The target, a nucleoside 2-deoxyribosyltransferase from an unclassified Zixibacteria bacterium, had the sequence: MKIFLGGIIQGSNVGSEICNQNYREQIKNILRKKYPDVEIFDPFEDHRHSVNYDDAQARRTFSMHLDELKSSDLMIAYLPQASLGTAIEMWEACRNGVPIVSISPLTTNWIVRFLTDKNFETIDSFEIFVIKNDLRKLFNRDQGHYRKIGEKV

The starting design, a 66-residue minibinder, had the sequence: SEEEDEAEEAAFEAEFDREFQEEAQNDIKSGFYSPSMIRVLKEKREEMKAEVMEEFREWLEERRAQ

This is the structural model for those sequences.
Amino acid sequence: MKIFLGGIIQGSNVGSEICNQNYREQIKNILRKKYPDVEIFDPFEDHRHSVNYDDAQARRTFSMHLDELKSSDLMIAYLPQASLGTAIEMWEACRNGVPIVSISPLTTNWIVRFLTDKNFETIDSFEIFVIKNDLRKLFNRDQGHYRKIGEKV
Amino acid sequence: SEEEDEAEEAAFEAEFDREFQEEAQNDIKSGFYSPSMIRVLKEKREEMKAEVMEEFREWLEERRAQ
Repeated sequence: MKIFLGGIIQGSNVGSEICNQNYREQIKNILRKKYPDVEIFDPFEDHRHSVNYDDAQARRTFSMHLDELKSSDLMIAYLPQASLGTAIEMWEACRNGVPIVSISPLTTNWIVRFLTDKNFETIDSFEIFVIKNDLRKLFNRDQGHYRKIGEKV
Repeated sequence: SEEEDEAEEAAFEAEFDREFQEEAQNDIKSGFYSPSMIRVLKEKREEMKAEVMEEFREWLEERRAQ
């Protein structure tokens, strides 16, 4: 099973601190406990040094992220706040039939309202779901049906 | 009616644009992304908007046809 772990870092304005990386590790730990052989792609681990990227590097990096996403069985998006990259990734997942689980309090945001197949407002509620259920059932959708934006309302 | 659908489309687009600005603002404030990455992401977000808006219009037309 291959999971793309999307979402943003909720950083401080000081520029010296990335406060929310612990939440990404919490999510990884929940998944690895249930699925010991899970392959998790975390774009933030690969791009801590992206602050020095030029346009060509930025474009190649994001294209590589989208390629990893398209080959994934599931996207899990951690969204404490809205983000450009995560929104684009979720749109591409939706268009390519990759199921999306989001962890976000942003229940009125377009990303959560229209793009996710299942949303959990907290990591705790996500953990309870993973303990009681099998995420792999999301991979066995009967058709590659892409749901139009309005159908989720 | 078409008039109600046009108003709904305009409201959706306005909300979508407001959320774009919030997304960009959050990413800039994080300090994690280079100016180049921000520029590339903004370009892709604009491309996505065209796709999203086209799909929303198609959904409204299908709803009217029911």

The site on the target included a stretch from Gln81 to Trp91, a patch around Trp110, a region from His47 to Phe62, and a loop around Ile149. The binder faced it with two helices and their connecting loop. All structures were computed, and the effect of each change was inferred from a prediction of the interface rather than measured. Each step edited the best design so far, called the reference, and was compared with it.

## Step 1

E19R + A24K + D27S was predicted to be strongly deleterious. In the binder's first helix, Arg19 lost the hydrogen bond from Glu19 to the backbone of target Trp110, and Ser27 lost that from Asp27 to target Ser83. Lys24 only grazed target Leu84. Losing these polar anchors probably mattered, and the starting design remained the reference.

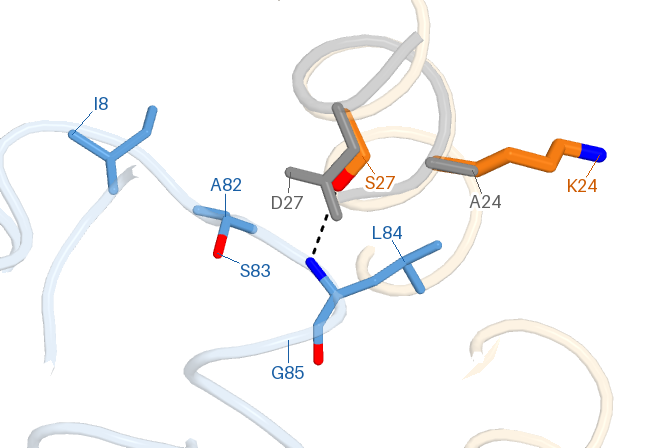
D27S and A24K near target Ser83 and Leu84, with old side chains gray, new ones orange and target residues blue. These views use one predicted model apiece and draw its polar contacts as dashes; the discussion ignores those that don't recur across predictions.

## Step 2

E23G + M37F + K44L ranked higher and became the reference. In the second helix, Met37 had touched target Ala58 and Thr61; Phe37 also reached His47, Tyr53, Phe62 and Ser50, a largely aromatic pocket suited to a ring. Leu44 kept target Phe62 and added Ile88. Gly23 gave up a hydrogen bond to target Trp110 but formed one, backbone to backbone, with Leu84. Any of these could have contributed.

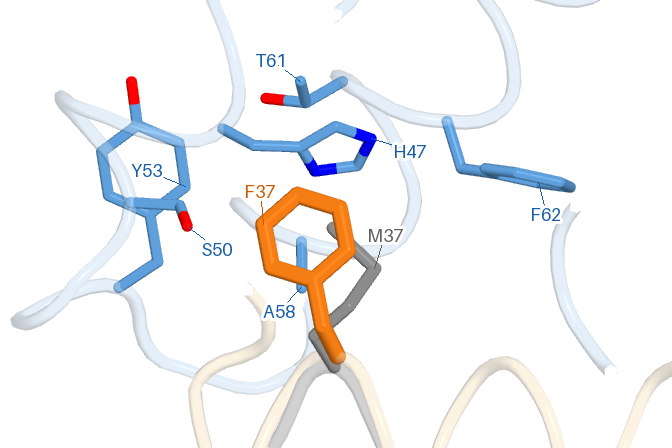
M37F among target His47, Tyr53, Ala58, Thr61 and Phe62.

## Step 3

With F16A + E51F + E55Q, computed binding fell sharply, and the edits were discarded. Phe51 still lay against target Trp91 but could not reproduce the glutamate's hydrogen bond to it or salt bridge with Arg95. Gln55 lost a hydrogen bond to target Tyr146, while Ala16 offered Trp110 less surface than a ring.

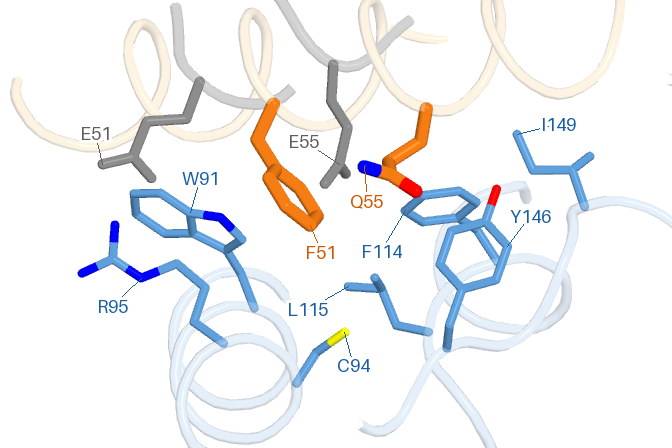
E51F and E55Q near target Trp91, Arg95 and Tyr146.

## Step 4

R39N + K42W gave a poorer predicted binder and was not kept. Binder Arg39 had formed a salt bridge with target Asp55, whereas the short, uncharged Asn39 found no stable partner. Trp42 gained packing against target Leu84, apparently too little to compensate.

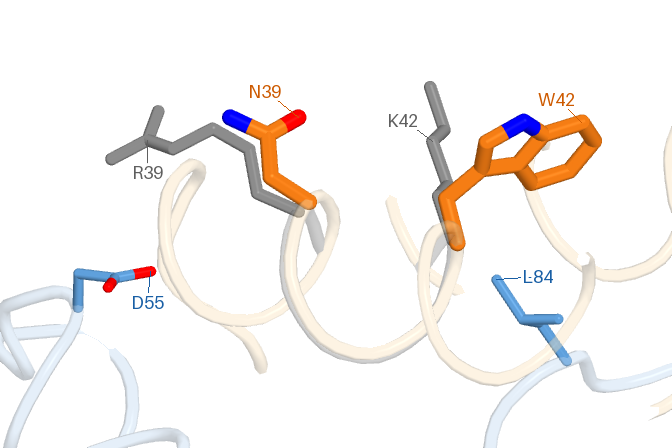
K42W and R39N with target Leu84 and Asp55.

## Step 5

K29S + W59T was predicted to be neutral, leaving the reference unchanged. Binder position 29 had little contact either way. Thr59 preserved the tryptophan's contact with target Gly150 and added a hydrogen bond to the Ile149 backbone, suggesting that this loop did not require a large ring.

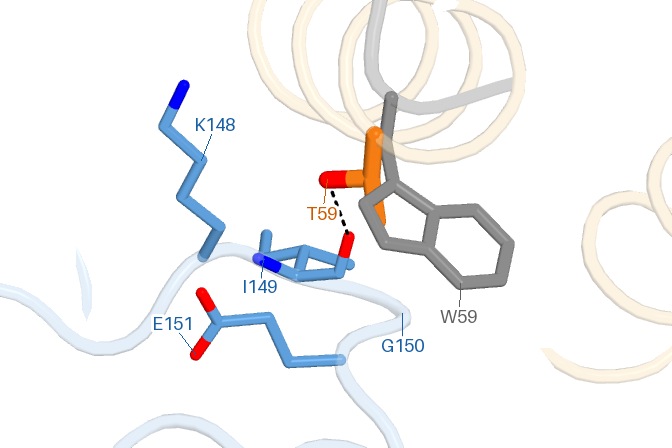
W59T beside target Ile149 and Gly150.

## Step 6

F32Y + L41F was expected to enhance affinity and was carried forward. In the binder's loop, Tyr32 retained target Ile8 and Phe44 and extended to His47. Phe41 met the same target residues as the leucine had: Phe62, Leu84, Gly85 and Ile88. Its larger side chain may have filled that nonpolar space better, though neither edit was tested alone.

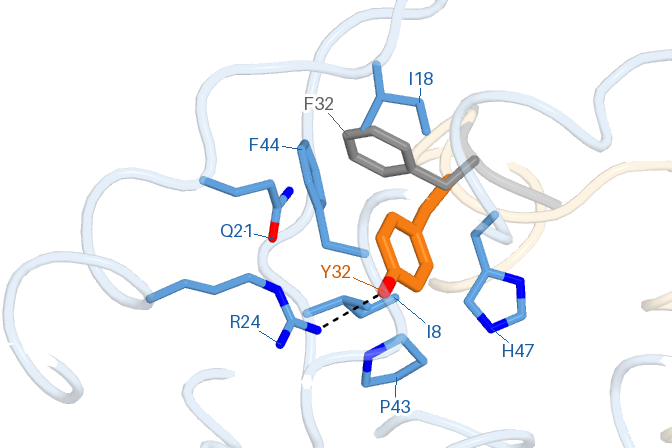
F32Y near target Ile8, Phe44 and His47.

## Step 7

Computed binding went down with F37M + E55D + E58D, so the reference stood. Restoring the binder's Met37 gave up target His47, Ser50 and Tyr53, consistent with a preference for a ring there. The shorter Asp55 of the binder still bonded to target Tyr146 but no longer to the Ile149 backbone. Position 58 had little contact to lose.

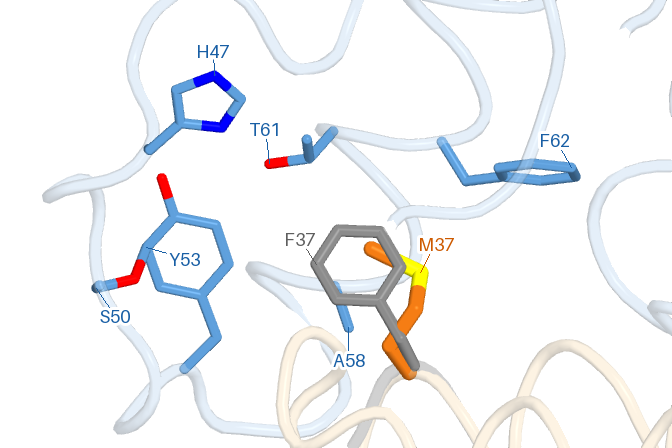
F37M among target His47, Ser50, Tyr53 and Phe62.

## Step 8

A24V + D27E + W59V ranked lower and was set aside. Binder Val24 and Val59 kept their target partners, Leu84 and Gly150, and Glu27 kept the hydrogen bonds to Ser83, Leu84 and Gly85. However, binder Gly23 lost its backbone bond to Leu84, perhaps because bulkier neighbours displaced the helix.

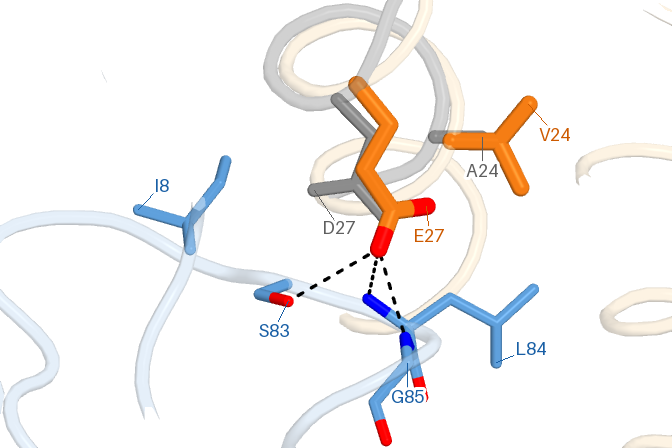
D27E and A24V beside target Ser83, Leu84 and Gly85.

## Step 9

F20M + A24L + E51R produced a better predicted binder, which became the reference. Met20 took over the ring's contacts with target Leu84, Ala87 and Trp110, and Leu24 presented more nonpolar surface to Leu84 than alanine had. Arg51 stayed against target Trp91 but lost a hydrogen bond and exchanged a salt bridge with Arg95 for a nearby like charge. The contacts did not clearly explain the gain, although the end of the second helix packed more extensively against target Ile149 to Glu151.

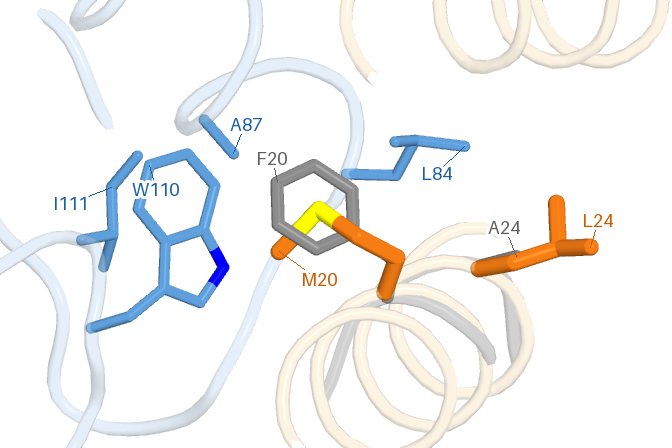
F20M and A24L near target Leu84, Ala87 and Trp110.

## Step 10

F16Y + E19L + K42R was expected to reduce affinity and was dropped. Binder Leu19 still touched target Asn109 and Trp110, but its hydrocarbon side chain could not hydrogen-bond to the Trp110 backbone, a plausible cause. Tyr16 remained on Trp110, and Arg42 made no lasting contact.

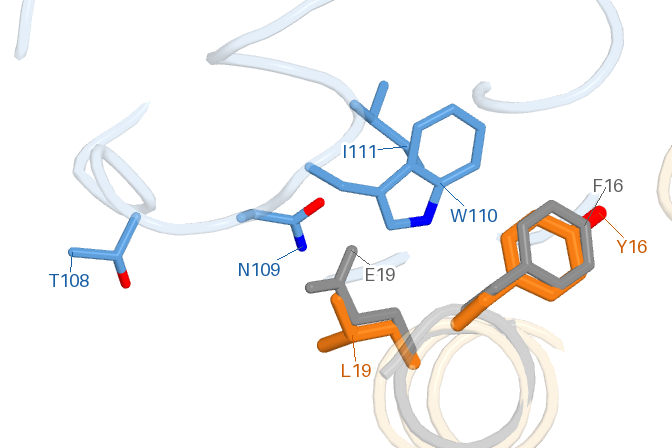
E19L and F16Y near target Asn109 and Trp110.

## Step 11

The combination K42Y + L44V + E55Y was predicted to be deleterious and was not adopted. Binder Glu55 had by then formed a salt bridge with target Arg95; Tyr55 traded it for packing on Trp91, possibly a poor exchange. Val44 kept the leucine's partners, and Tyr42 only brushed target Leu84.

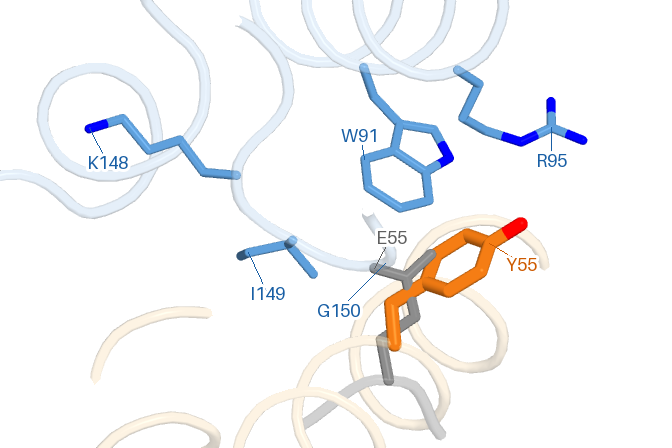
E55Y near target Trp91, Arg95 and Ile149.

## Step 12

E19D + S34H + L44D left computed binding about the same, and the reference was retained. Binder Asp19 preserved the bond to the target Trp110 backbone, as a carboxylate could. His34 exchanged target Val51 for packing and a hydrogen bond with Tyr53. Binder Asp44 lost target Phe62 but paired with Arg59, suggesting that this position could use either charge or nonpolar contact.

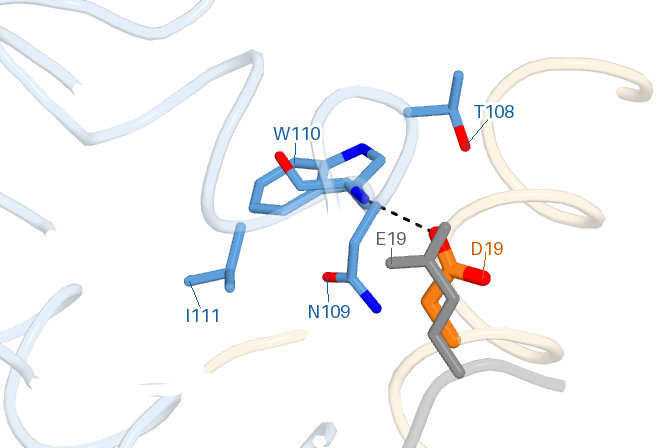
E19D beside target Asn109 and Trp110.

## Step 13

Y33N + V40Q + V52I ranked lower and went no further. The binder's Tyr33 had rested on target Ile8 and His47, and the smaller Asn33 held neither. Ile52 kept target Trp91 and Trp110 but lost Ile149. These losses may have outweighed the new contact between binder Gln40 and target Phe62.

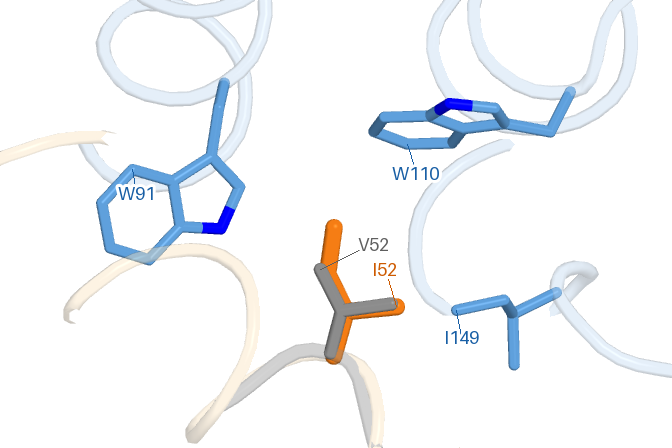
V52I among target Trp91, Trp110 and Ile149.

## Step 14

A large drop in computed binding followed F16M + D27S + S36H, and the edits were rejected. Binder Ser27 lost the aspartate's hydrogen bonds to target Ser83, Leu84 and Gly85. His36 lost the serine's bonds to the target Tyr53 backbone and Asp55 side chain, bonding instead to the Asp55 backbone. Met16 stayed on target Trp110. D27S had also accompanied the large drop in step 1, making it a likely contributor.

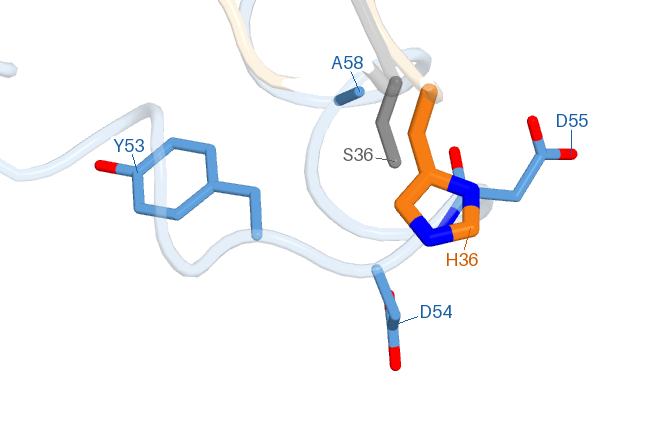
S36H near target Tyr53, Asp54 and Asp55.

## Step 15

F12W + E19T + V52Y was a poorer predicted binder than the reference, which stayed in place. Thr19, like arginine and leucine before it, lacked the bond to the target Trp110 backbone. Binder Trp12 kept target Phe114 and Ile149 but lost Trp110, while Tyr52 gained no partners despite its bulk.

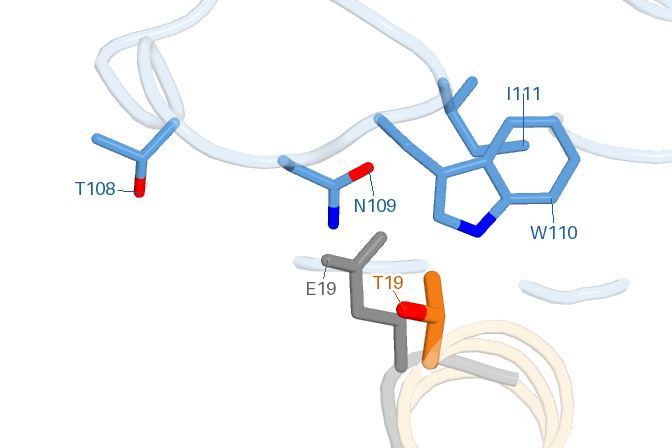
E19T beside target Asn109 and Trp110.

## Step 16

E22A + S34G + K42R had a neutral predicted effect and was not carried forward. Ala22 drew back from target Ala82, Gly34 swapped contact with Val51 for a backbone hydrogen bond to Ser50, and Arg42 only skimmed Leu84. These binder side chains appeared to contribute little.

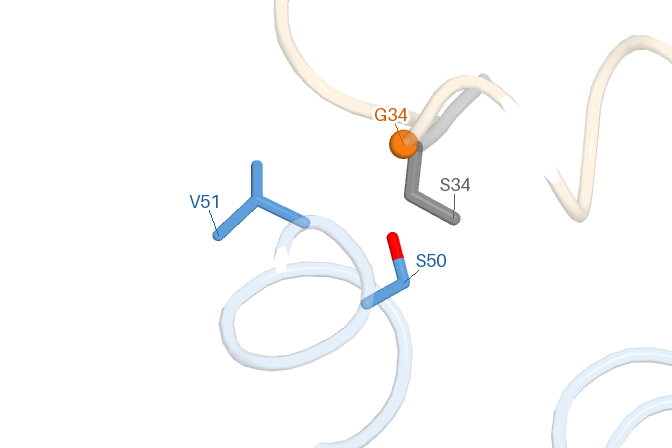
S34G near target Ser50 and Val51.

## The resulting design

The best design came from step 9 and combined the edits of steps 2, 6 and 9. It ranked far above the start, with a confidently predicted interface, and had the sequence: SEEEDEAEEAAFEAEFDREMQEGLQNDIKSGYYSPSFIRVFKELREEMKARVMEEFREWLEERRAQ

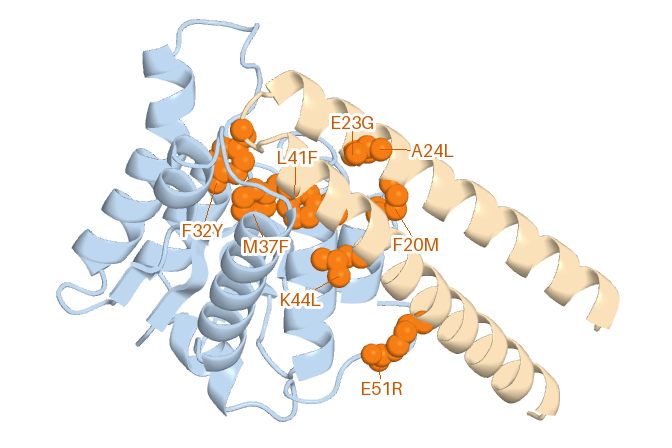
The final complex, with the target pale blue, the binder pale orange and side chains that differ from the start shown as orange spheres.

Because edits came in groups, preferences at single positions were inferences. The predictions favored aromatic binder residues at 32, 33, 37 and 41, covering the target from Ile8 and His47 to Phe62 and Ile88. Nonpolar side chains at 12, 16, 20, 24, 48 and 52 covered target Leu84, Trp91 and Trp110, and Gly23 allowed a backbone bond to Leu84. Binder positions 22, 29, 34, 42 and 44 appeared more tolerant.

The favored polar anchors were binder Asp27 against target Ser83 to Gly85, a carboxylate at 19 for the Trp110 backbone, Ser36 and Arg39 against Asp55, and Glu55 near Arg95. The predictions argued against shortening Asp27 to serine, removing the rings at 33 or 37, and trading hydrogen bonds or salt bridges for bulk alone.